The target was a DUF3024 domain-containing protein from Paenibacillus.

Target sequence: MDDFTKKRIQKIMDHYTENAVPEHVKSQIKISYKFRGNHVTLIEERQAFQSDQWVQMPVAQFRLDEKAWKVYWQDSKGKWHFIDDIEPNEDFETQLKIVDEGHNGMFWG

Starting nanobody, numbered sequentially rather than by an antibody scheme: QVQLQESGGGLVQPGGSLRLSCAASGDFSTVKYVGWYRQAPGHQRELVAVKVGESFLAYTESVKGRFTISRDNARKMVYLQMNSLKPEDTAVYYCNAQLLSYSPGTWDPVDYWGQGTQVTVSS

Predicted starting complex, target first:
């Protein structure tokens, strides 16, 4: 992924992750993201019971293939699967909106 | 638009239990965060419990281990199971749903609230 595209996605994801969690629970929930090559992984982090430790729960992964973003979900064994009924789309924010809305309960647990 | 209606409040003795229900109507499928808040006389509204997805739960410290929030998407319901109730739990309890409103470059939280249901724990 070129630097211009990466900086654009970083700007989108910084804004999304700052606003996605209600203010009153930010001490117990965080939404974060990380890059690896052409992959952007959206992560939910929660504070463990009676601990300062945080548990990371991958939510979705966006993969740039040619000029389109494909959306993947992670199964209970940690394997990522392409989601056939989410069409690849050049607009990253369109794909992020689908994931944010849950896609028939597929995301966010 | 989402509309919320609470039920299940009432009078209960200390140590008792209540199950609050919140019926949702409208586009509940876009709601990411559901929660319960409460307001006692002379106090500000405070968080009780919030839920996202299947496994994430956050509680105010005073209710941890006694209250459990749950969500049934098929029936468009949110629940609060309240056990080991104490007089300090006396309040009006409000159901809350939150989603993000998207515009290009902007994600804005939108909150929906129910009318509240009274819970009274008499000593």
């Amino acid at each position: 992924m070129d630097d211009f595209t990466k900086k654009r996605i970083q700007k989108i994801m910084d804004h999304y992750t700052e606003n996605a969690v209600p203010e009153h629970v930010k001490s117990q929930i965080k939404i974060s993201y990380k890059f690896r090559g052409n992959h952007v992984t959206l992560i939910e982090e929660r504070q463990a019971f009676q601990s300062d430790q945080w548990v990371q729960m991958p939510v979705a992964q966006f993969r740039l293939d040619e000029k389109a973003w494909k959306v993947y979900w992670q199964d209970s064994k940690g394997k990522w699967h392409f989601i056939d009924d989410i069409e690849p789309n050049e607009d990253f924010e369109t794909q992020l909106k689908i994931v944010d809305e849950g896609h028939n309960g597929m995301f966010w647990g | 638009q989402v509309q919320l209606q609470e039920s299940g409040g009432g009078l209960v003795q200390p140590g008792g239990s209540l199950r609050l229900s919140c019926a949702a109507s409208g586009d509940f499928s876009t709601v990411k965060y559901v929660g319960w808040y409460r307001q006692a006389p002379g106090h500000q509204r405070e968080l009780v419990a919030v839920k996202v997805g299947e496994s994430f739960l956050a509680y105010t410290e005073s209710v941890k281990g006694r209250f459990t929030i749950s969500r049934d998407n098929a029936r468009k319901m949110v629940y609060l199971q309240m056990n080991s109730l104490k007089p300090e739990d006396t309040a009006v309890y409000y159901c809350n749903a939150q989603l993000l409103s998207y515009s290009p470059g902007t994600w804005d939280p939108v909150d929906y609230w129910g009318q509240g249901t009274q819970v009274t724990v008499s000593s």

All structures and binding effects described here came from computation, not from experiment.

The first trial made the mutation Thr30Ile in the binder's CDR1, where the threonine rested against Glu101 on a target helix. The variant was predicted to bind worse than its parent, the starting design, and was set aside. It had no reliable modelled pose, so its contacts could not be read. A purely hydrocarbon side chain may have been a poorer neighbour for the charged glutamate, at least in this version of the interface.

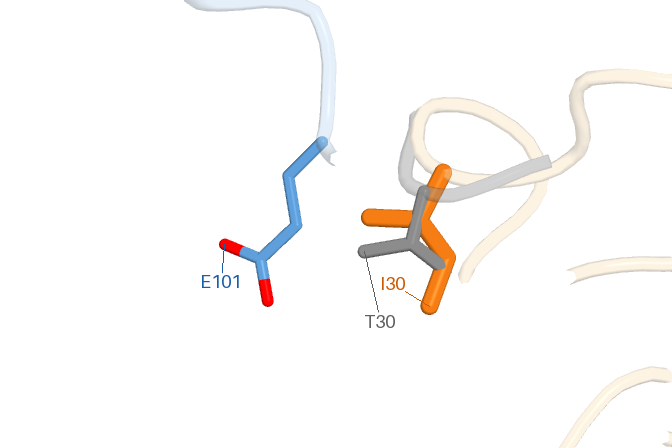
Thr30Ile beside target Glu101, with the old side chain in gray, the new one in orange and the target in blue. Dashes in these pictures mark polar contacts in a single prediction; the text goes by what most predictions agree on, which may be fewer bonds.

Trial 2 tested Tyr33Leu, also in CDR1. The tyrosine lay against target Ala20, Val21 and Pro22, where a helix gives way to a loop, and hydrogen-bonded to the Ala20 backbone. Predicted binding was far weaker, and the tyrosine stayed. The variant could not be placed on the target with confidence. Leucine lacks both the broad ring and the hydroxyl, and this trial alone could not say which loss mattered.

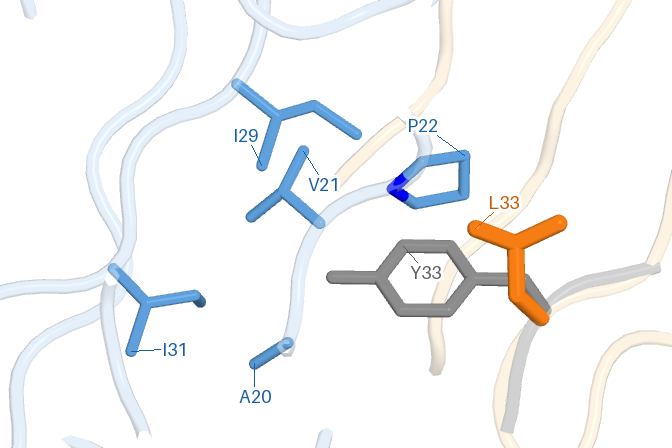
Tyr33Leu laid onto the parent's pose, with target Ala20, Val21, Pro22, Ile29 and Ile31.

In trial 3, Leu100Gln changed a CDR3 residue that nestled against Tyr16, Asn19 and Ala20 along a target helix. This variant was predicted to bind much more weakly and was dropped. No dependable pose emerged. Glutamine is roughly as large as leucine, but its amide needs hydrogen-bond partners once removed from water, and this patch probably offered none in the right place.

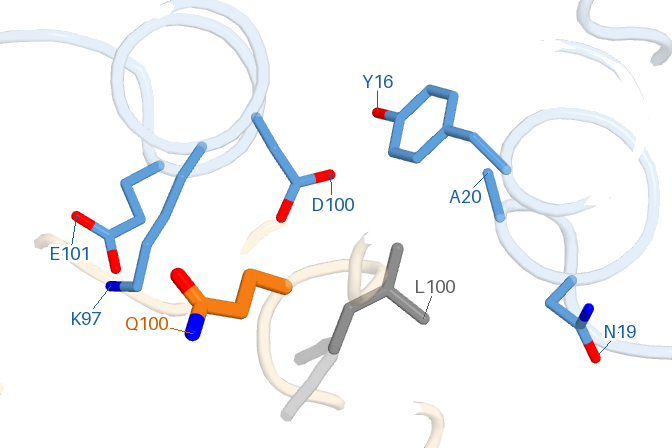
Leu100Gln superimposed on the parent's pose, with target residues including Tyr16, Asn19 and Ala20.

Trial 4 introduced Ala58Asn in CDR2, where the alanine's methyl group touched Gln28 in a target loop. The design was predicted to bind worse, so alanine was kept. The modelled complex was too uncertain to show why, though a larger, polar side chain may have been hard to accommodate there.

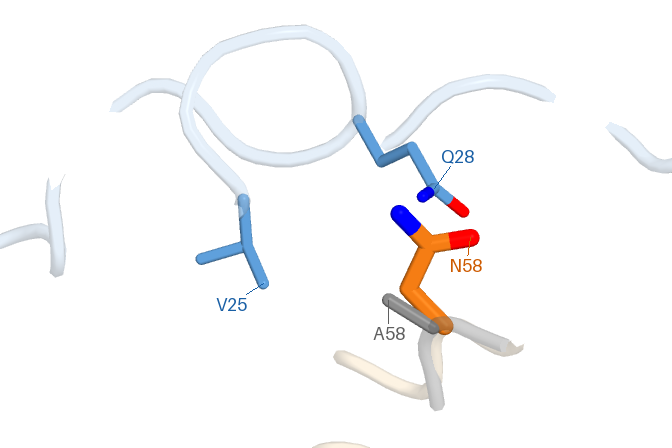
Ala58Asn overlaid on the parent's pose, near target Val25 and Gln28.

Ser29Leu, in trial 5, replaced a CDR1 serine that only grazed target Glu101. The variant was predicted to bind about as well as the parent and was not adopted. Leucine made the same marginal contact, while the binder's framework residue Leu47 lost its packing against target His24. Position 29 seemed too peripheral for extra hydrophobic bulk to find a partner.

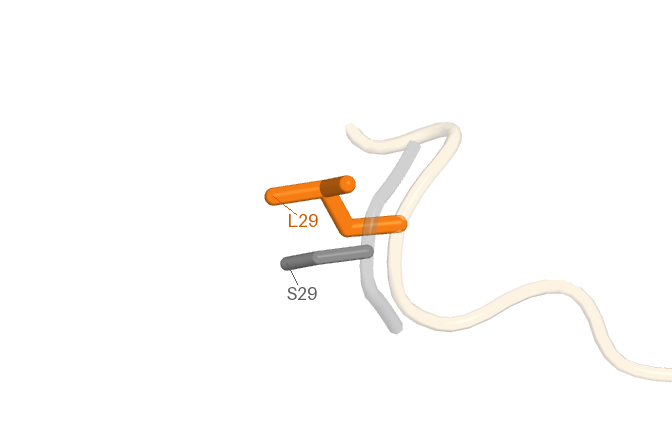
Ser29Leu, with no target residue near enough to be drawn.

Trial 6 made Lys32Ser in CDR1. The lysine formed a salt bridge with target Asp100, hydrogen-bonded to target Tyr16 and leaned on target Trp108. With serine, the nanobody was predicted to bind far worse, and the parent stood. There was no trustworthy pose to inspect, but serine is short and uncharged, so it presumably could replace neither the lysine's charged tip nor the packing of its long stem.

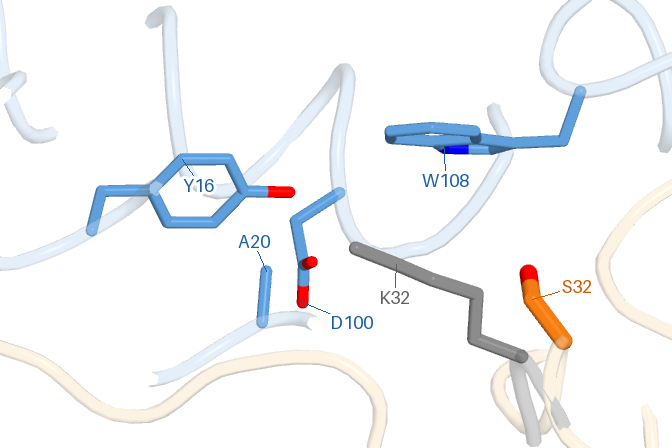
Lys32Ser laid onto the parent's pose, among target Tyr16, Ala20, Asp100 and Trp108.

In trial 7, Thr106Ser removed a methyl group from a CDR3 residue that brushed target His15. Predicted binding was essentially unchanged, and the parent was retained. Serine touched His15 just as lightly, and binder Leu47 no longer packed against target His24. The methyl group apparently contributed little.

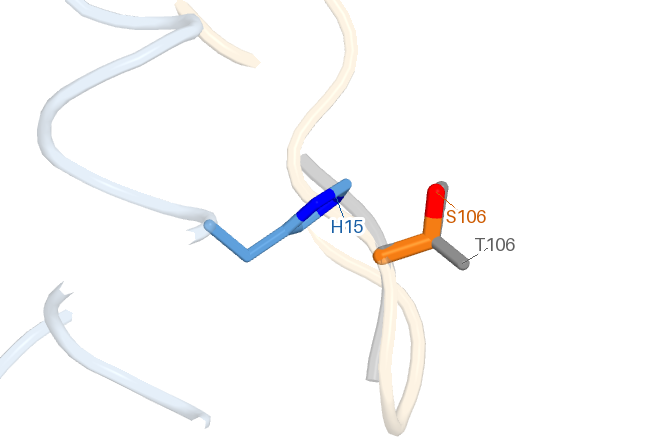
Thr106Ser next to target His15.

Trial 8 combined Leu100Val and Thr106Phe in CDR3. The leucine had sat against target Tyr16, Asn19 and Ala20, and the threonine had scarcely reached target His15. The double mutant was predicted to bind much more weakly, and both mutations were discarded. Its position on the target was uncertain. Valine, which branches close to the backbone, may have fitted the helix poorly, or phenylalanine may have crowded His15, but the effects could not be separated.

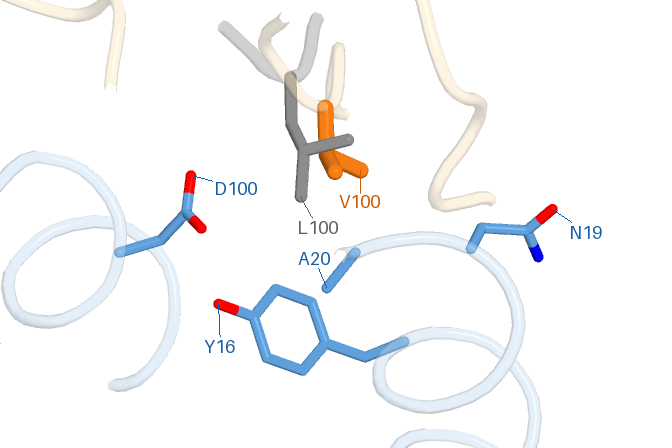
Leu100Val with target Tyr16, Asn19, Ala20 and Asp100.

Trial 9 tried Leu100Ala alone, trimming the side chain that covered target Tyr16, Asn19 and Ala20 to a methyl group. The prediction was for weaker binding, and leucine remained. Again there was no reliable pose, although the setback was smaller than with glutamine. One reading was that alanine merely gave up hydrophobic packing, whereas glutamine also brought a polar group into a site unsuited to it.

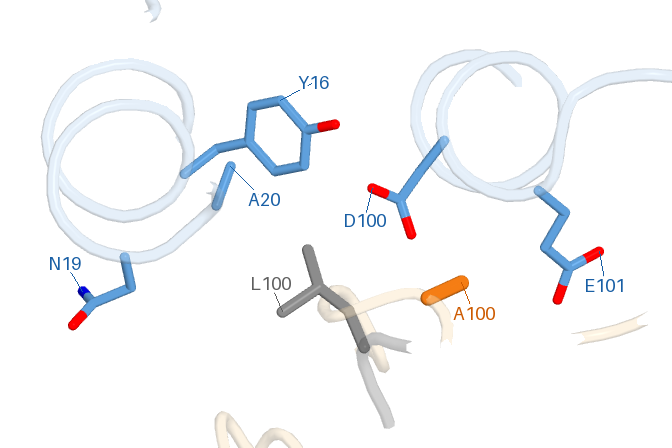
Leu100Ala with target Tyr16, Asn19, Ala20, Asp100 and Glu101.

In trial 10, Gln98Phe changed a CDR3 glutamine that rested on target Pro22. The variant was predicted to bind more tightly and became the new parent. Phenylalanine spread across target Ala20, Val21 and Pro22. Meanwhile binder Tyr33 lost its hydrogen bond and packing with Ala20, and the backbone of binder Gly105 lost its hydrogen bond to target Glu93. Covering these nonpolar side chains with a ring probably outweighed those losses, since exposed hydrogen bonds must compete with water and are often worth little.

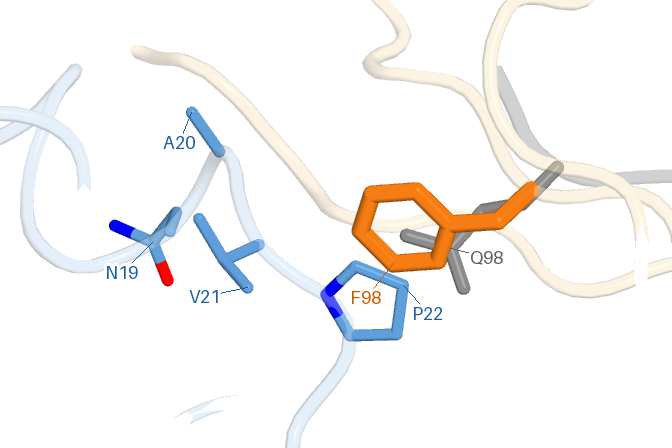
Gln98Phe beside target Asn19, Ala20, Val21 and Pro22.

Trial 11 made Tyr33Phe, removing the hydroxyl from a CDR1 ring that now packed only against target Pro22. This design was predicted to bind better, and the mutation was carried forward. Phenylalanine contacted target Val21, Pro22 and Ile29, although a backbone hydrogen bond between binder Glu54 and target Gly109 disappeared. The hydroxyl had already lost its target partner, and removing it probably let the ring settle among hydrophobic neighbours. Together with the earlier leucine result, this suggested that the ring was the valuable part.

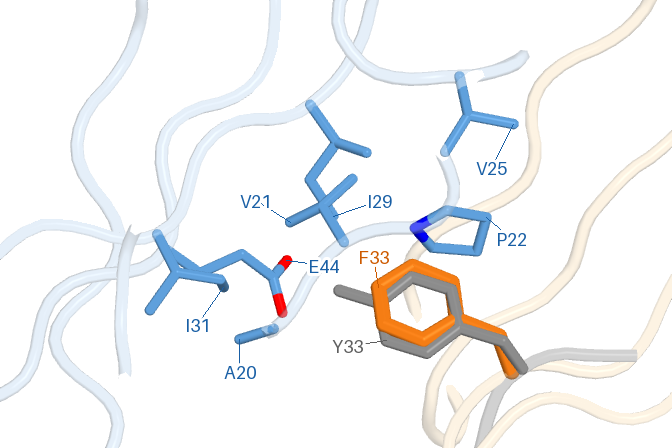
Tyr33Phe among target residues including Val21, Pro22, Val25 and Ile29.

Glu54Ile followed in trial 12, at a CDR2 position lying against target Gly109. The variant was predicted to bind neither better nor worse, so glutamate stayed. Isoleucine made the same contact. Glycine offers no side chain to pair with, which may explain why charged and hydrophobic residues served equally well.

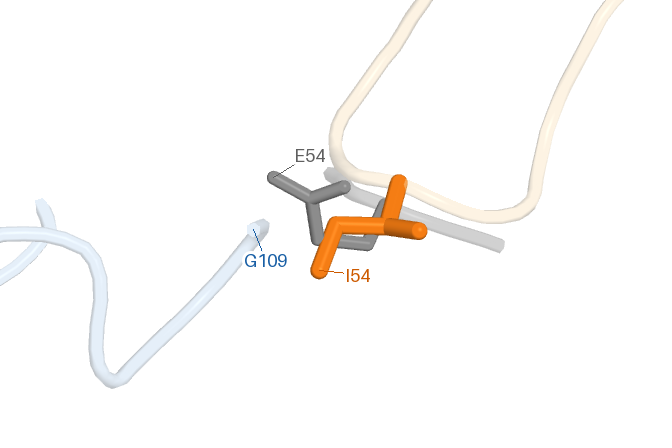
Glu54Ile next to target Gly109.

Trial 13 applied Lys32Ser to the parent now carrying Phe33 and Phe98. The lysine still held its salt bridge to target Asp100, its hydrogen bond to target Tyr16 and its contact with target Trp108. Binding was predicted to be far weaker, and the mutation was rejected. As before, no convincing pose was found. The improved packing elsewhere apparently could not stand in for this charged anchor.

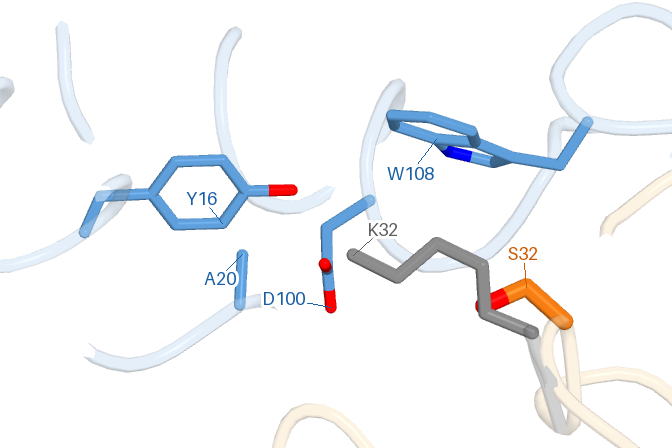
Lys32Ser superimposed on the parent's pose, with target Tyr16, Ala20, Asp100 and Trp108.

In trial 14, Val52Phe enlarged a CDR2 residue that lightly touched the target's strand residues Ile29, Glu44 and Arg46 and its loop residue Trp108. The resulting nanobody was predicted to bind more tightly and took over as parent. Phenylalanine packed against Ile29, Glu44 and Trp108. In addition, binder Lys32 gained a hydrogen bond to the backbone of target Asp100, and binder Phe56 reached target Val25. The ring likely filled space that valine had left open. Unlike binder position 29, this site had target residues around it for a larger side chain to meet.

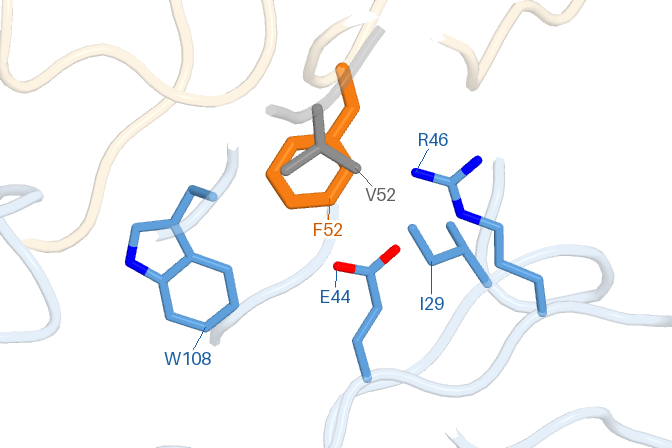
Val52Phe among target Ile29, Glu44, Arg46 and Trp108.

Trial 15 paired Thr30Ile in CDR1 with Thr106Ser in CDR3. In this parent, Thr30 lay against target Glu101, and Thr106 hydrogen-bonded to target His15. The double mutant was predicted to bind better, and both mutations were kept. Ile30 retained the Glu101 contact, Ser106 only skimmed His15, and the backbone of binder Trp107 gained a hydrogen bond to target Asn19.

These contacts did not clearly explain the gain. In the starting design, Thr30Ile had been unfavourable and Thr106Ser neutral, and neither was tested alone in this parent, so neither could take the credit. Their effects seemed to depend on each other or on the mutations acquired in between.

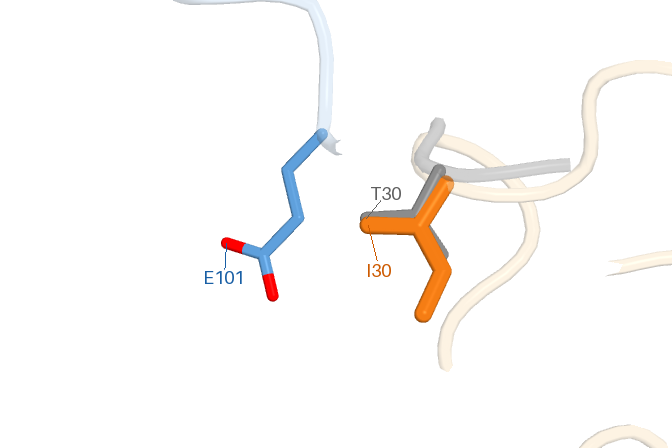
Thr30Ile alongside target Glu101.

Trial 16 tested Phe98Trp, enlarging the CDR3 ring that covered target Ala20, Val21 and Pro22. The variant was predicted to bind about as tightly as the parent, and phenylalanine was retained. Tryptophan covered the same residues. Binder Phe33 gained contact with target Val25, while the Ser55 backbone and Tyr102 of the binder gained hydrogen bonds to target Arg46 and Glu93, respectively. In exchange, binder Tyr37 and Phe52 lost their respective packing against target His24 and Glu44, and binder Trp107 lost its bond to target Asn19. Either ring seemed adequate, with the surrounding changes perhaps cancelling out.

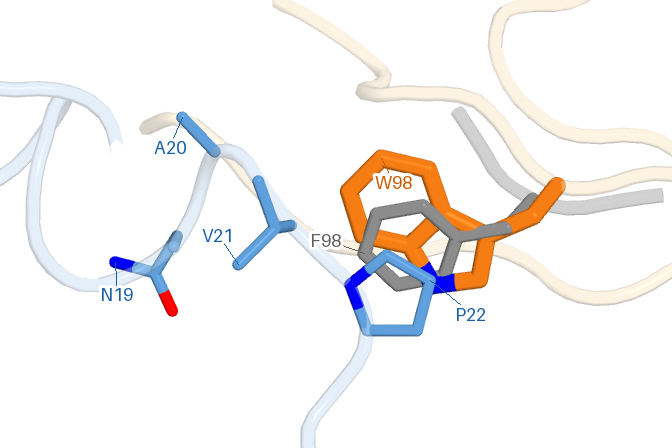
Phe98Trp beside target Asn19, Ala20, Val21 and Pro22.

The best design overall came from trial 15. It carried Thr30Ile, Tyr33Phe, Val52Phe, Gln98Phe and Thr106Ser, had a confidently modelled interface, and was predicted to bind far better than the starting nanobody.

Final sequence: QVQLQESGGGLVQPGGSLRLSCAASGDFSIVKFVGWYRQAPGHQRELVAVKFGESFLAYTESVKGRFTISRDNARKMVYLQMNSLKPEDTAVYYCNAFLLSYSPGSWDPVDYWGQGTQVTVSS

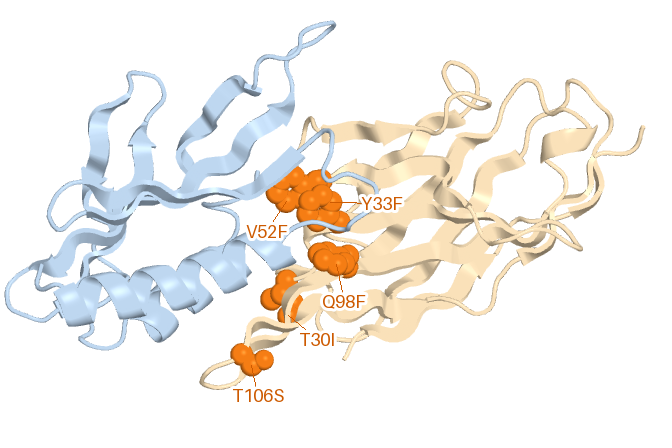
The whole final complex, with the target in pale blue, the binder in pale orange and the side chains that differ from the start as orange spheres.

Against this target, the predictions favoured aromatic packing around a preserved charged anchor. That anchor was binder Lys32, whose long, positive side chain paired with target Asp100 and lay against target Trp108. Binder position 98 suited phenylalanine or tryptophan over target Ala20, Val21 and Pro22. Phenylalanine was also preferred at binder position 33, against target Val21, Pro22 and Ile29, and at position 52, against target Ile29, Glu44 and Trp108. At binder position 100, leucine was the best residue tried for the target helix bearing Tyr16, Asn19 and Ala20.

Other binder residues supported the modelled interface but were never varied, so their preferences remained unknown. Among them, Trp107 and Tyr102 lay on the target's helices, Phe56 spanned target Val25, Gln28, Ile29 and Arg46, and framework Tyr37 and Leu47 met target His24.

The predictions argued against a short, neutral residue at binder position 32, loss of the ring at 33, a polar or much smaller residue at 100, and asparagine at 58. Added hydrophobicity at 29 or 54 brought no benefit, and isoleucine at 30 was favoured only alongside Ser106 in the more aromatic parent. Larger nonpolar side chains did best where an incompletely covered, largely hydrophobic patch of the target lay within reach.